# Designing a minibinder for methylated-DNA--protein-cysteine methyltransferase

The target is methylated-DNA--protein-cysteine methyltransferase from Endozoicomonas montiporae.

Target sequence: MTLFHKYLNTPVGRFKLVADQEHLLAGYWVQSADDRSSFDLSQLSDEHPILNRAGIEMQEYMQGKRRSFDVPVKPEGTLFQKQVWQKLLEIPYGATVSYSELASSINNPKASRAVGAAVGKNPLLVFIPCHRVIGSSGALTGYAGGLEAKKWLLTLENP

Starting binder sequence: DRRLDFSEDDDDLFDELFFELFSQPEFADAVADDDEEFLANLSDGEFRDYFYYLLQRILRKYQRQ

Computed backbone of the complex, before any changes:
């Protein structure tokens, strides 16, 4: 199976997109210009239709011109993880939920900790909006892209 | 009162620490994908023991280098 990647510059850092022929599979912030974590998994591509579409939509989102994404995504994971990630997609632009509220939305209100683990494993940052999940105290908690990125995204969505 | 053994405030802080740390990919990988159902069924005390166990495993991994 052949995977392709593309890098984007965003206001809060360099972002890597990974796709197969038909779907976006991953999106995440990279800490350096030279990301070697997936040399054998993907090839740089400037002409890939899914990557180009995702790049345009990300730019529009970062400019405040887009509130939702149309690019097809296919996050890999367990059935529980996919259930959580699907509920993340249902959190409206500009809204936030707690980990316990998210657990209730999948009809397992005692599973907030398991939900937290699944949220932390989201392979598609921004496109699956895990930045919209916060602690029940109102604390931002963590974010795989870092707290600066999370604050930036939340401020973009609700200035 | 419920504060004697399982303070709601203490559990909330522990949960928030878990969410903050394990939102990072290298730490999130320490929670096995098939452990998610197990994690959902832990009592608060069992969760604290599990979290402590995960931290010890992560520390041992770095000490072996």
């Amino acid at each position: 199976m052949t995977l392709f990647h593309k890098y984007l510059n965003t206001p809060v850092g360099r972002f890597k997109l990974v796709a197969d022929q038909e779907h976006l599979l991953a999106g995440y912030w990279v800490q350096s210009a030279d990301d070697r974590s997936s040399f054998d998994l993907s090839q740089l591509s400037d002409e890939h239709p899914i990557l180009n579409r995702a790049g345009i939509e990300m730019q529009e989102y970062m400019q405040g011109k887009r509130r939702s994404f149309d690019v097809p995504v296919k996050p890999e994971g367990t059935l529980f993880q996919k259930q959580v990630w699907q509920k993340l997609l249902e959190i409206p632009y500009g809204a936030t939920v707690s980990y316990s509220e998210l657990a209730s939305s999948i009809n397992n209100p005692k599973a907030s900790r398991a939900v937290g683990a699944a949220v932390g494993k989201n392979p598609l940052l921004v496109f699956i909006p895990c930045h919209r999940v916060i602690g029940s105290s109102g604390a931002l908690t963590g974010y795989a892209g870092g707290l600066e990125a999370k604050k930036w995204l939340l401020t973009l969505e609700n200035p | 009162d419920r504060r004697l053994d399982f303070s709601e405030d203490d559990d909330d802080l522990f949960d928030e620490l878990f969410f903050e740390l394990f939102s990072q990919p290298e730490f999130a990988d320490a929670v096995a994908d098939d452990d998610e159902e197990f994690l959902a069924n832990l009592s608060d005390g069992e969760f604290r023991d599990y979290f402590y166990y995960l931290l010890q495993r992560i520390l041992r991994k770095y000490q072996r280098q």

All structures and changes in binding described here are computed predictions, not measurements.

## Design 1: A32V

Variant A32V has a predicted affinity similar to that of the parent sequence, here the starting binder. Ala32 sits in a binder loop and only grazes the target's Lys121, as does valine. The extra bulk finds no new partner, and the binder's Leu39 loses contact with target Arg113. The edit is not kept.

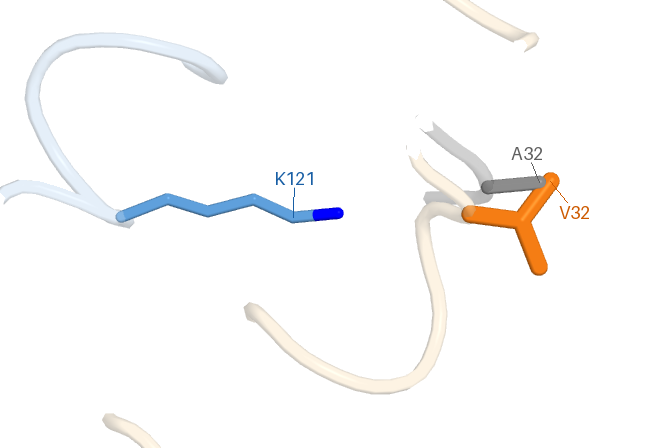
A32V near target Lys121, with the old side chain in gray, the new one in orange and target residues in blue. Throughout, dashed lines are the polar contacts of just the one model drawn; the discussion ignores those that don't recur across predictions.

## Design 2: F19Q

Predicted binding strength for F19Q is lower than for the parent sequence. Phe19, in the binder's first helix, nestles against the target's Tyr99, Ser112, Arg113, Gly116 and Thr141. With glutamine, the complex cannot be modelled reliably. A flexible polar side chain is probably a poor substitute for a ring that covers so much surface. Phe19 stays.

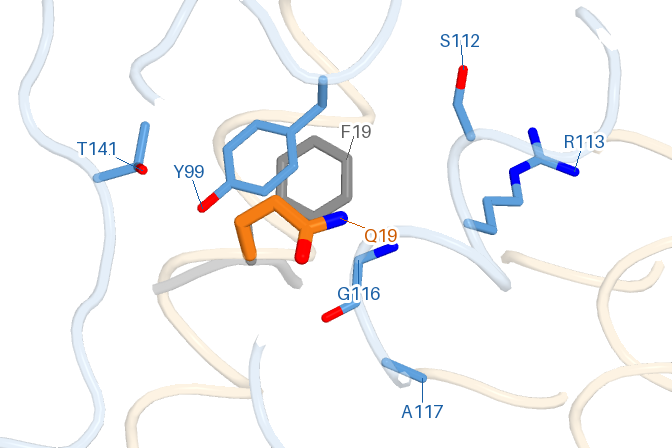
F19Q among target Tyr99, Ser112, Arg113, Gly116, Ala117 and Thr141.

## Design 3: F47V

The F47V change is predicted to hurt binding. Phe47, in the binder's fourth helix, rests against target Arg113, whose long chain and flat charged end both make good partners for an aromatic ring. Valine may be too short to take over, although its placement in the complex is uncertain. The edit is dropped.

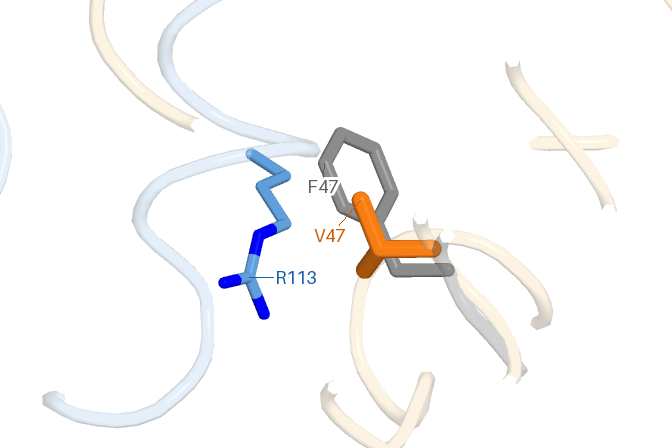
F47V beside target Arg113.

## Design 4: A40Y

In the model, A40Y probably lowers affinity for the target. Ala40, in the binder's third helix, lies against target Ala111. Two small residues in contact suggest a close approach with little room for a ring, but the tyrosine variant yields no dependable structure to confirm a clash. Ala40 is retained.

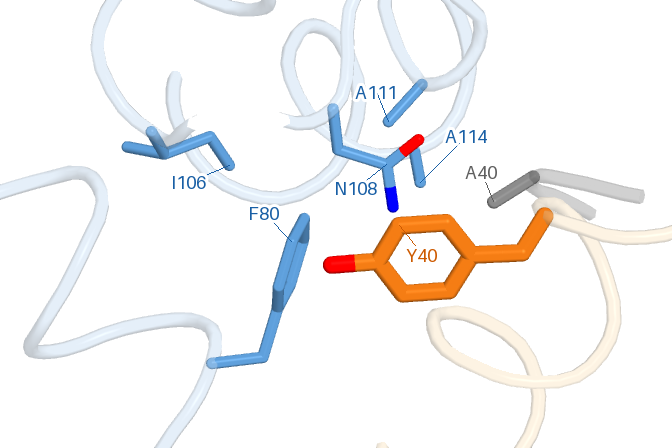
A40Y with target Phe80, Ile106, Asn108, Ala111 and Ala114.

## Design 5: D33Y

The D33Y variant is predicted to lose affinity. In the binder's third helix, Asp33 touches target Thr78, hydrogen-bonds to Gln81 and forms a salt bridge with Lys121. Tyrosine's contacts cannot be assigned with confidence, but it has no charge to pair with the lysine, a plausible reason for the loss. Asp33 stays.

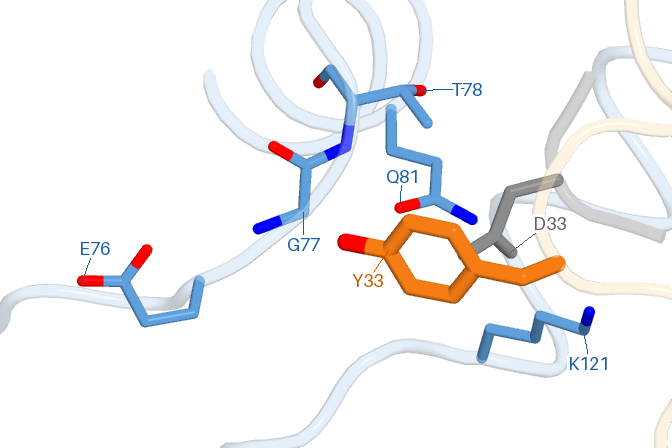
D33Y near target Thr78, Gln81 and Lys121.

## Design 6: E20S

Swapping in E20S is expected to make the binder bind more strongly. Glu20, in the binder's first helix, contacts target Thr141, and serine does the same. Elsewhere, the binder's Phe19 loses touch with Thr141 and its Leu39 with Arg113, so the contacts do not explain the gain. Perhaps a small neutral side chain is easier to accommodate than a charge with no salt bridge. E20S joins the parent sequence.

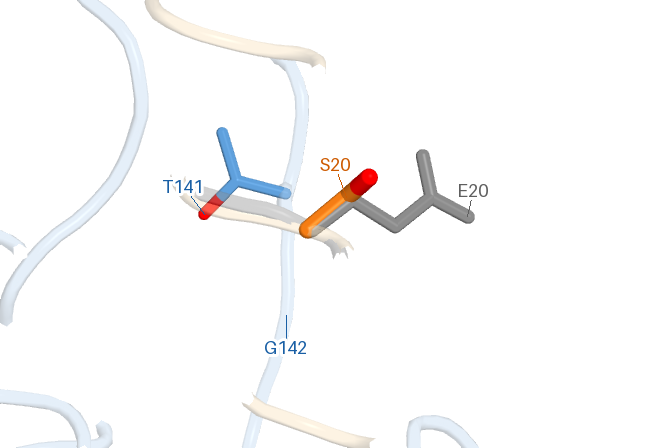
E20S beside target Thr141 and Gly142.

## Design 7: D44E

Variant D44E has a lower predicted affinity than the parent sequence, which now carries Ser20. Asp44, in the binder's fourth helix, forms a salt bridge with target Arg113. Glutamate preserves it, and the binder's Phe19 even regains target Thr141. No lost contact accounts for the result, though the longer, more flexible chain may cost more to hold in place. The edit is discarded.

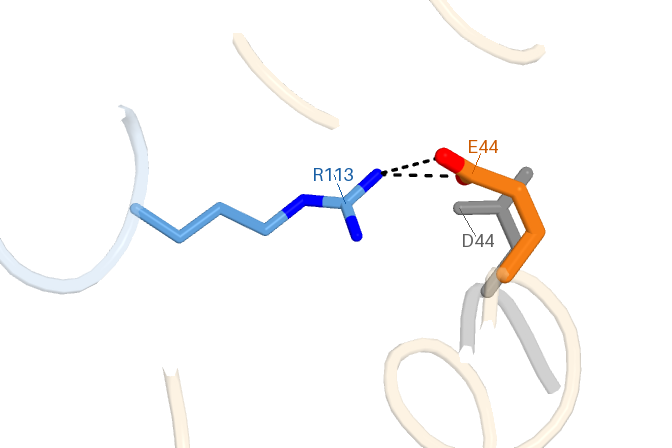
D44E with target Arg113.

## Design 8: E36K

Predicted binding strength for E36K is far lower than for the parent sequence. Glu36, in the binder's third helix, hydrogen-bonds to the target's Thr78 and Gln81 and leans against Phe80 and Gln81. Lysine leaves the binding arrangement unresolved. Its positive charge may be unwelcome on a target face that already carries Arg113 and Lys121. The edit is not kept.

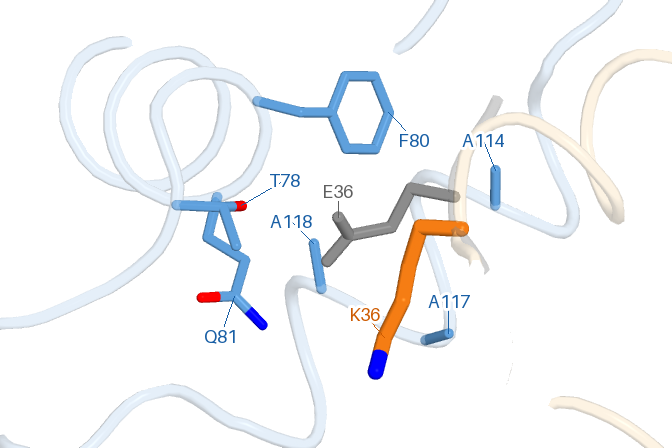
E36K among target Thr78, Phe80, Gln81, Ala114, Ala117 and Ala118.

## Design 9: F22M

The F22M change is predicted to help binding. Phe22, in the binder's first helix, touches target Ala117, while methionine reaches both Gly116 and Ala117. A flexible nonpolar chain may follow this stretch of target helix better than a rigid ring.

The binder's Phe19, Glu36 and Leu39 also pick up contacts with target Thr141, Thr78 and Arg113, respectively, while its Glu16 loses Gly135. F22M is carried forward with E20S.

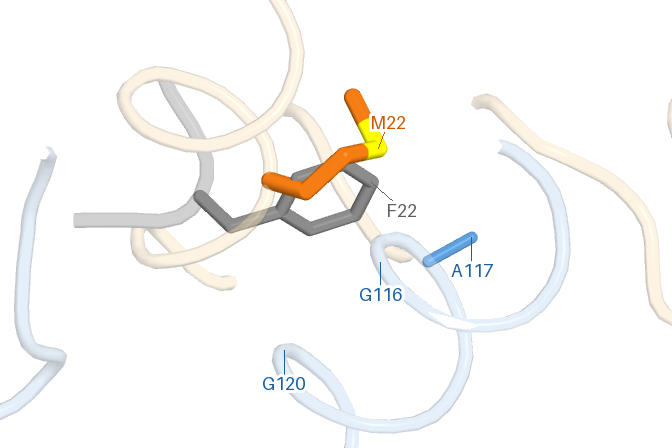
F22M against target Gly116, Ala117 and Gly120.

## Design 10: F19T

According to the model, F19T probably lowers affinity sharply. In the current parent sequence, Phe19 contacts the target's Tyr99, Ser112, Gly116 and Thr141. Threonine, like glutamine, gives no trustworthy bound structure. Both results suggest that this site wants a large nonpolar side chain, and threonine's branched shape also suits a helix poorly. Phe19 remains.

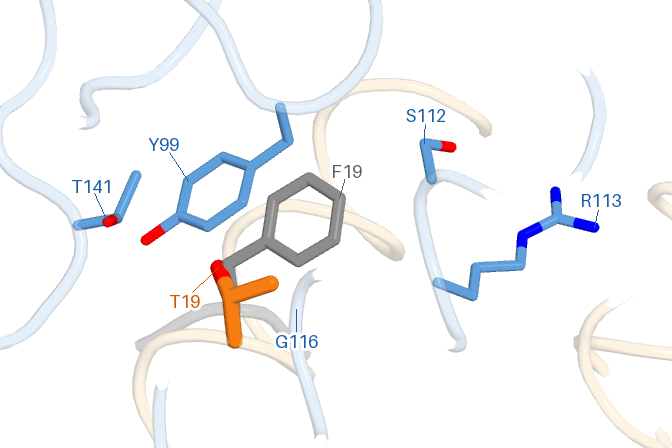
F19T among target Tyr99, Ser112, Arg113, Gly116 and Thr141.

## Design 11: E36I

The E36I variant is predicted to gain affinity. The binder gives up Glu36's hydrogen bonds to target Thr78 and Gln81. In exchange, isoleucine keeps the contact with Phe80 and adds Ala114, Ala117, Ala118 and Lys121. Covering this largely nonpolar patch appears to be worth more than the hydrogen bonds, and the same patch would poorly suit the charged lysine of E36K.

The first helix adjusts too. The binder's Phe18 moves from target Arg113 to Ala117, Phe19 trades Thr141 for Arg113, Met22 reaches Lys121, and Glu16 loses a hydrogen bond to the backbone of Ser137. E36I enters the parent sequence.

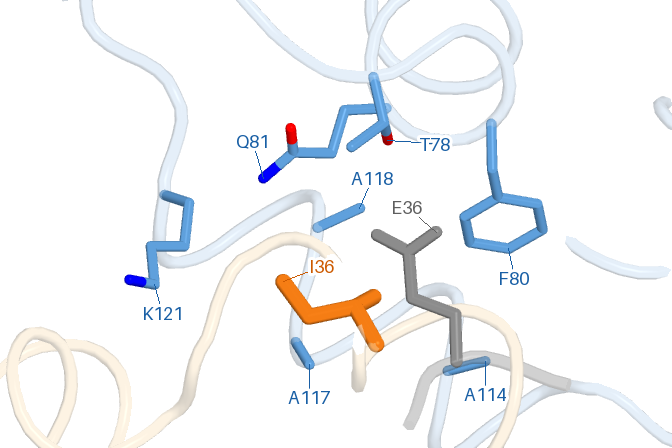
E36I with target Thr78, Phe80, Gln81, Ala114, Ala117, Ala118 and Lys121.

## Design 12: F47D

Swapping in F47D is expected to leave a much weaker binder. Aspartate keeps Phe47's contact with target Arg113 and adds a salt bridge, but the binder's Asp15 and Asp44 already offer that arginine negative charges. A third probably cannot repay the loss of the ring.

The binder's Phe14 and Phe18 gain Arg113 and its Phe19 gains Thr141, while Glu16, Met22 and Ile36 lose target Thr141, Lys121 and Ala114, respectively. A new salt bridge does not guarantee a better interface, and Phe47 stays.

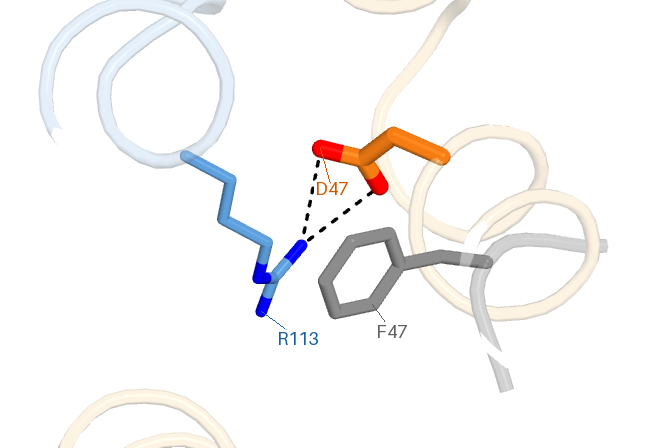
F47D next to target Arg113.

## Design 13: S23A

Variant S23A has about the same predicted affinity as the parent sequence. Ser23, in the binder's first helix, meets the target loop at Gly142 and Tyr143. Alanine keeps both contacts, and the binder's Ala28 gains one with target Lys121. The serine hydroxyl seems dispensable, but the edit is not adopted.

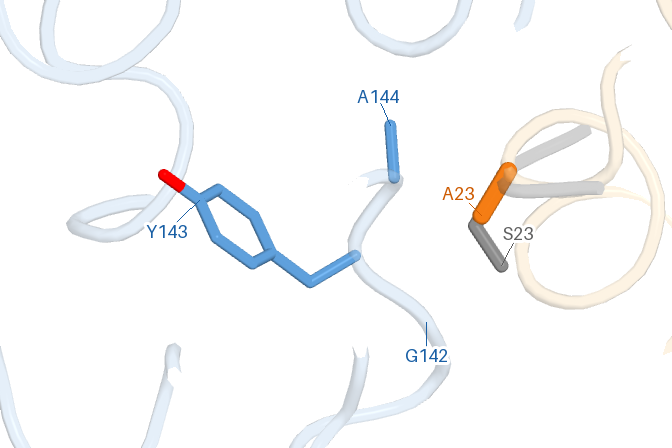
S23A beside target Gly142, Tyr143 and Ala144.

## Design 14: D44A

Predicted binding strength for D44A is lower than for the parent sequence. Alanine removes the binder's salt bridge from this position and only brushes target Arg113. Together with D44E, this suggests that both the charge and the short reach of aspartate matter. Asp44 is retained.

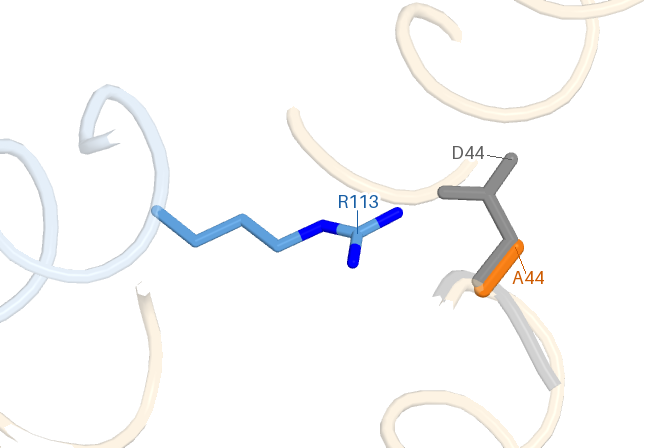
D44A near target Arg113.

## Design 15: D34Q

The D34Q change is predicted to be neutral for binding. Asp34, in the binder's third helix, makes only glancing contact with target Thr78, and so does glutamine. Unlike its neighbor Asp33, it has no salt bridge to the target to lose. The parent sequence is unchanged.

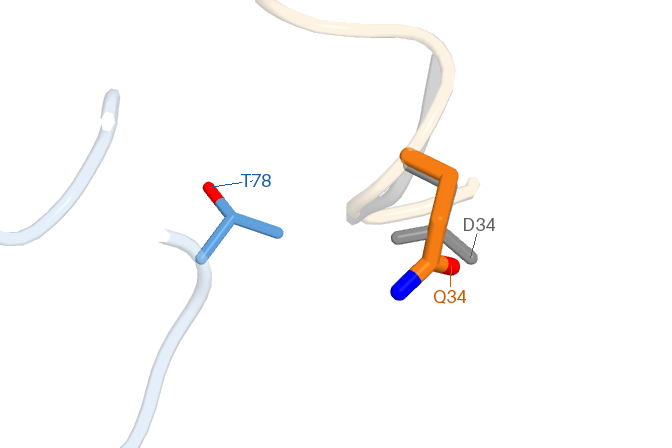
D34Q near target Thr78.

## Design 16: S23G

In the model, S23G probably boosts affinity for the target. Where the binder's Ser23 rests against target Gly142 and Tyr143, glycine just skims those residues and Ala144. The new contacts come from the binder's Glu16, which touches target Gly135 and hydrogen-bonds to the backbone of Ser136 and Ser137.

Since alanine made little difference, removing the side chain entirely may be what lets the first helix settle against this loop. S23G is carried forward.

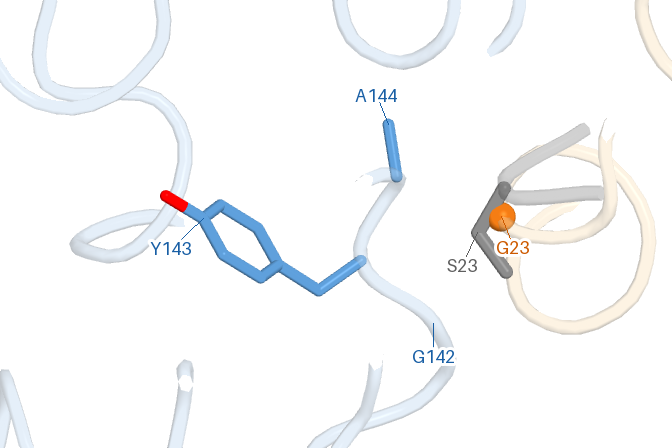
S23G beside target Gly142, Tyr143 and Ala144.

## Design 17: F47Y

The F47Y variant is predicted to lose affinity. Tyrosine lies against target Arg113 just as the binder's Phe47 does, so the contacts leave the loss unexplained. The added hydroxyl finds no hydrogen bond on the target and may be awkward to accommodate. Evidently a ring alone is not enough, and Phe47 stays.

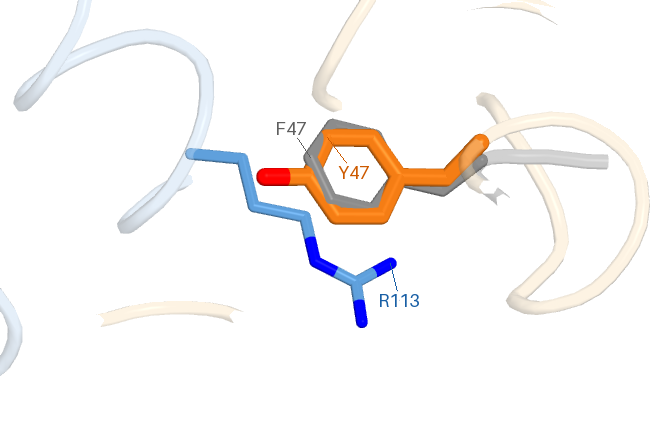
F47Y against target Arg113.

## Design 18: Y52A

Swapping in Y52A is expected to leave binding about as strong as before. Position 52 is in the binder's fourth helix, and neither tyrosine nor alanine there makes lasting contact with the target. That probably explains why so large a cut matters so little. The edit is not kept.

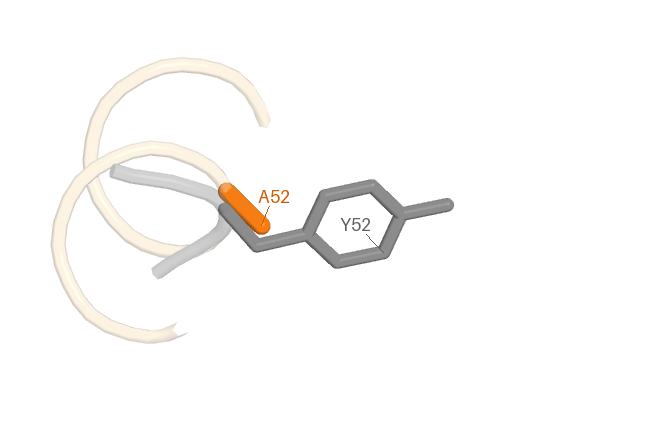
Y52A, with no target residue close enough to be drawn.

## Design 19: F14A

Variant F14A has a predicted affinity similar to that of the parent sequence. In the binder's first helix, neither Phe14 nor its replacement consistently touches the target. The binder's Glu16 loses contact with target Gly135, at no apparent cost. The parent sequence keeps Phe14.

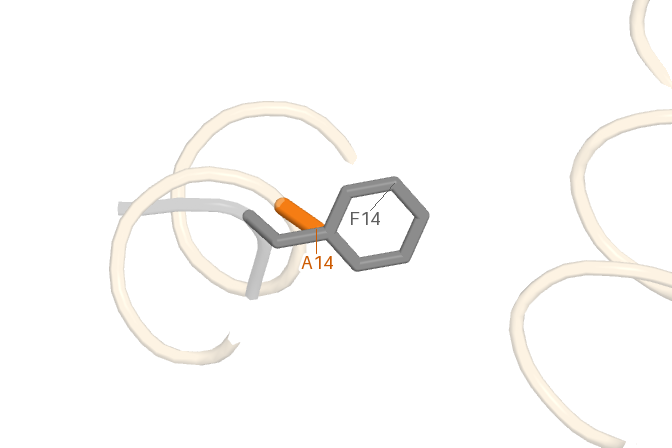
F14A, which lies too far from the target for any of its residues to be shown.

## The resulting binder

The best design combines E20S, F22M, E36I and S23G. It is predicted to bind far better than the starting binder, and its interface is modelled with confidence.

Final binder sequence: DRRLDFSEDDDDLFDELFFSLMGQPEFADAVADDDIEFLANLSDGEFRDYFYYLLQRILRKYQRQ

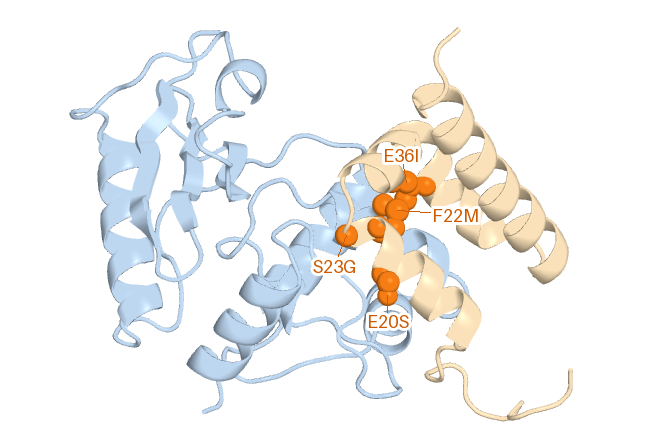
The whole final complex, with the target in pale blue, the binder in pale orange and the side chains that differ from the start as orange spheres.

## What this target wants from a binder

The predictions favor nonpolar side chains along the target helix from Ser112 to Lys121. The binder's Phe19 spans target Tyr99, Ser112, Arg113, Gly116 and Thr141, its Met22 covers Ala117, Gly120 and Lys121, and its Ile36 fills the patch around Phe80, Ala114, Ala117 and Ala118. Smaller polar residues at binder position 19 and lysine at 36 are best avoided.

The target's positive charges favor well-placed acids. Arg113 pairs with the binder's Asp15 and Asp44, and Lys121 with its Asp33. Arg113 also wants the plain ring of binder Phe47, which valine, aspartate and tyrosine all fail to match. Lengthening or trimming Asp44, or replacing Asp33 with tyrosine, weakens predicted binding.

Small residues are favored where the chains come close: Ala40 opposite target Ala111, and Ser20 and Gly23 along the target loop from Thr141 to Ala144. Binder Ser20 hydrogen-bonds to the backbone of Thr141, and Glu16 to that of Ser136 and Ser137. Binder positions 14, 32, 34 and 52 have little or no contact with the target, and the edits tried there leave predicted binding about the same.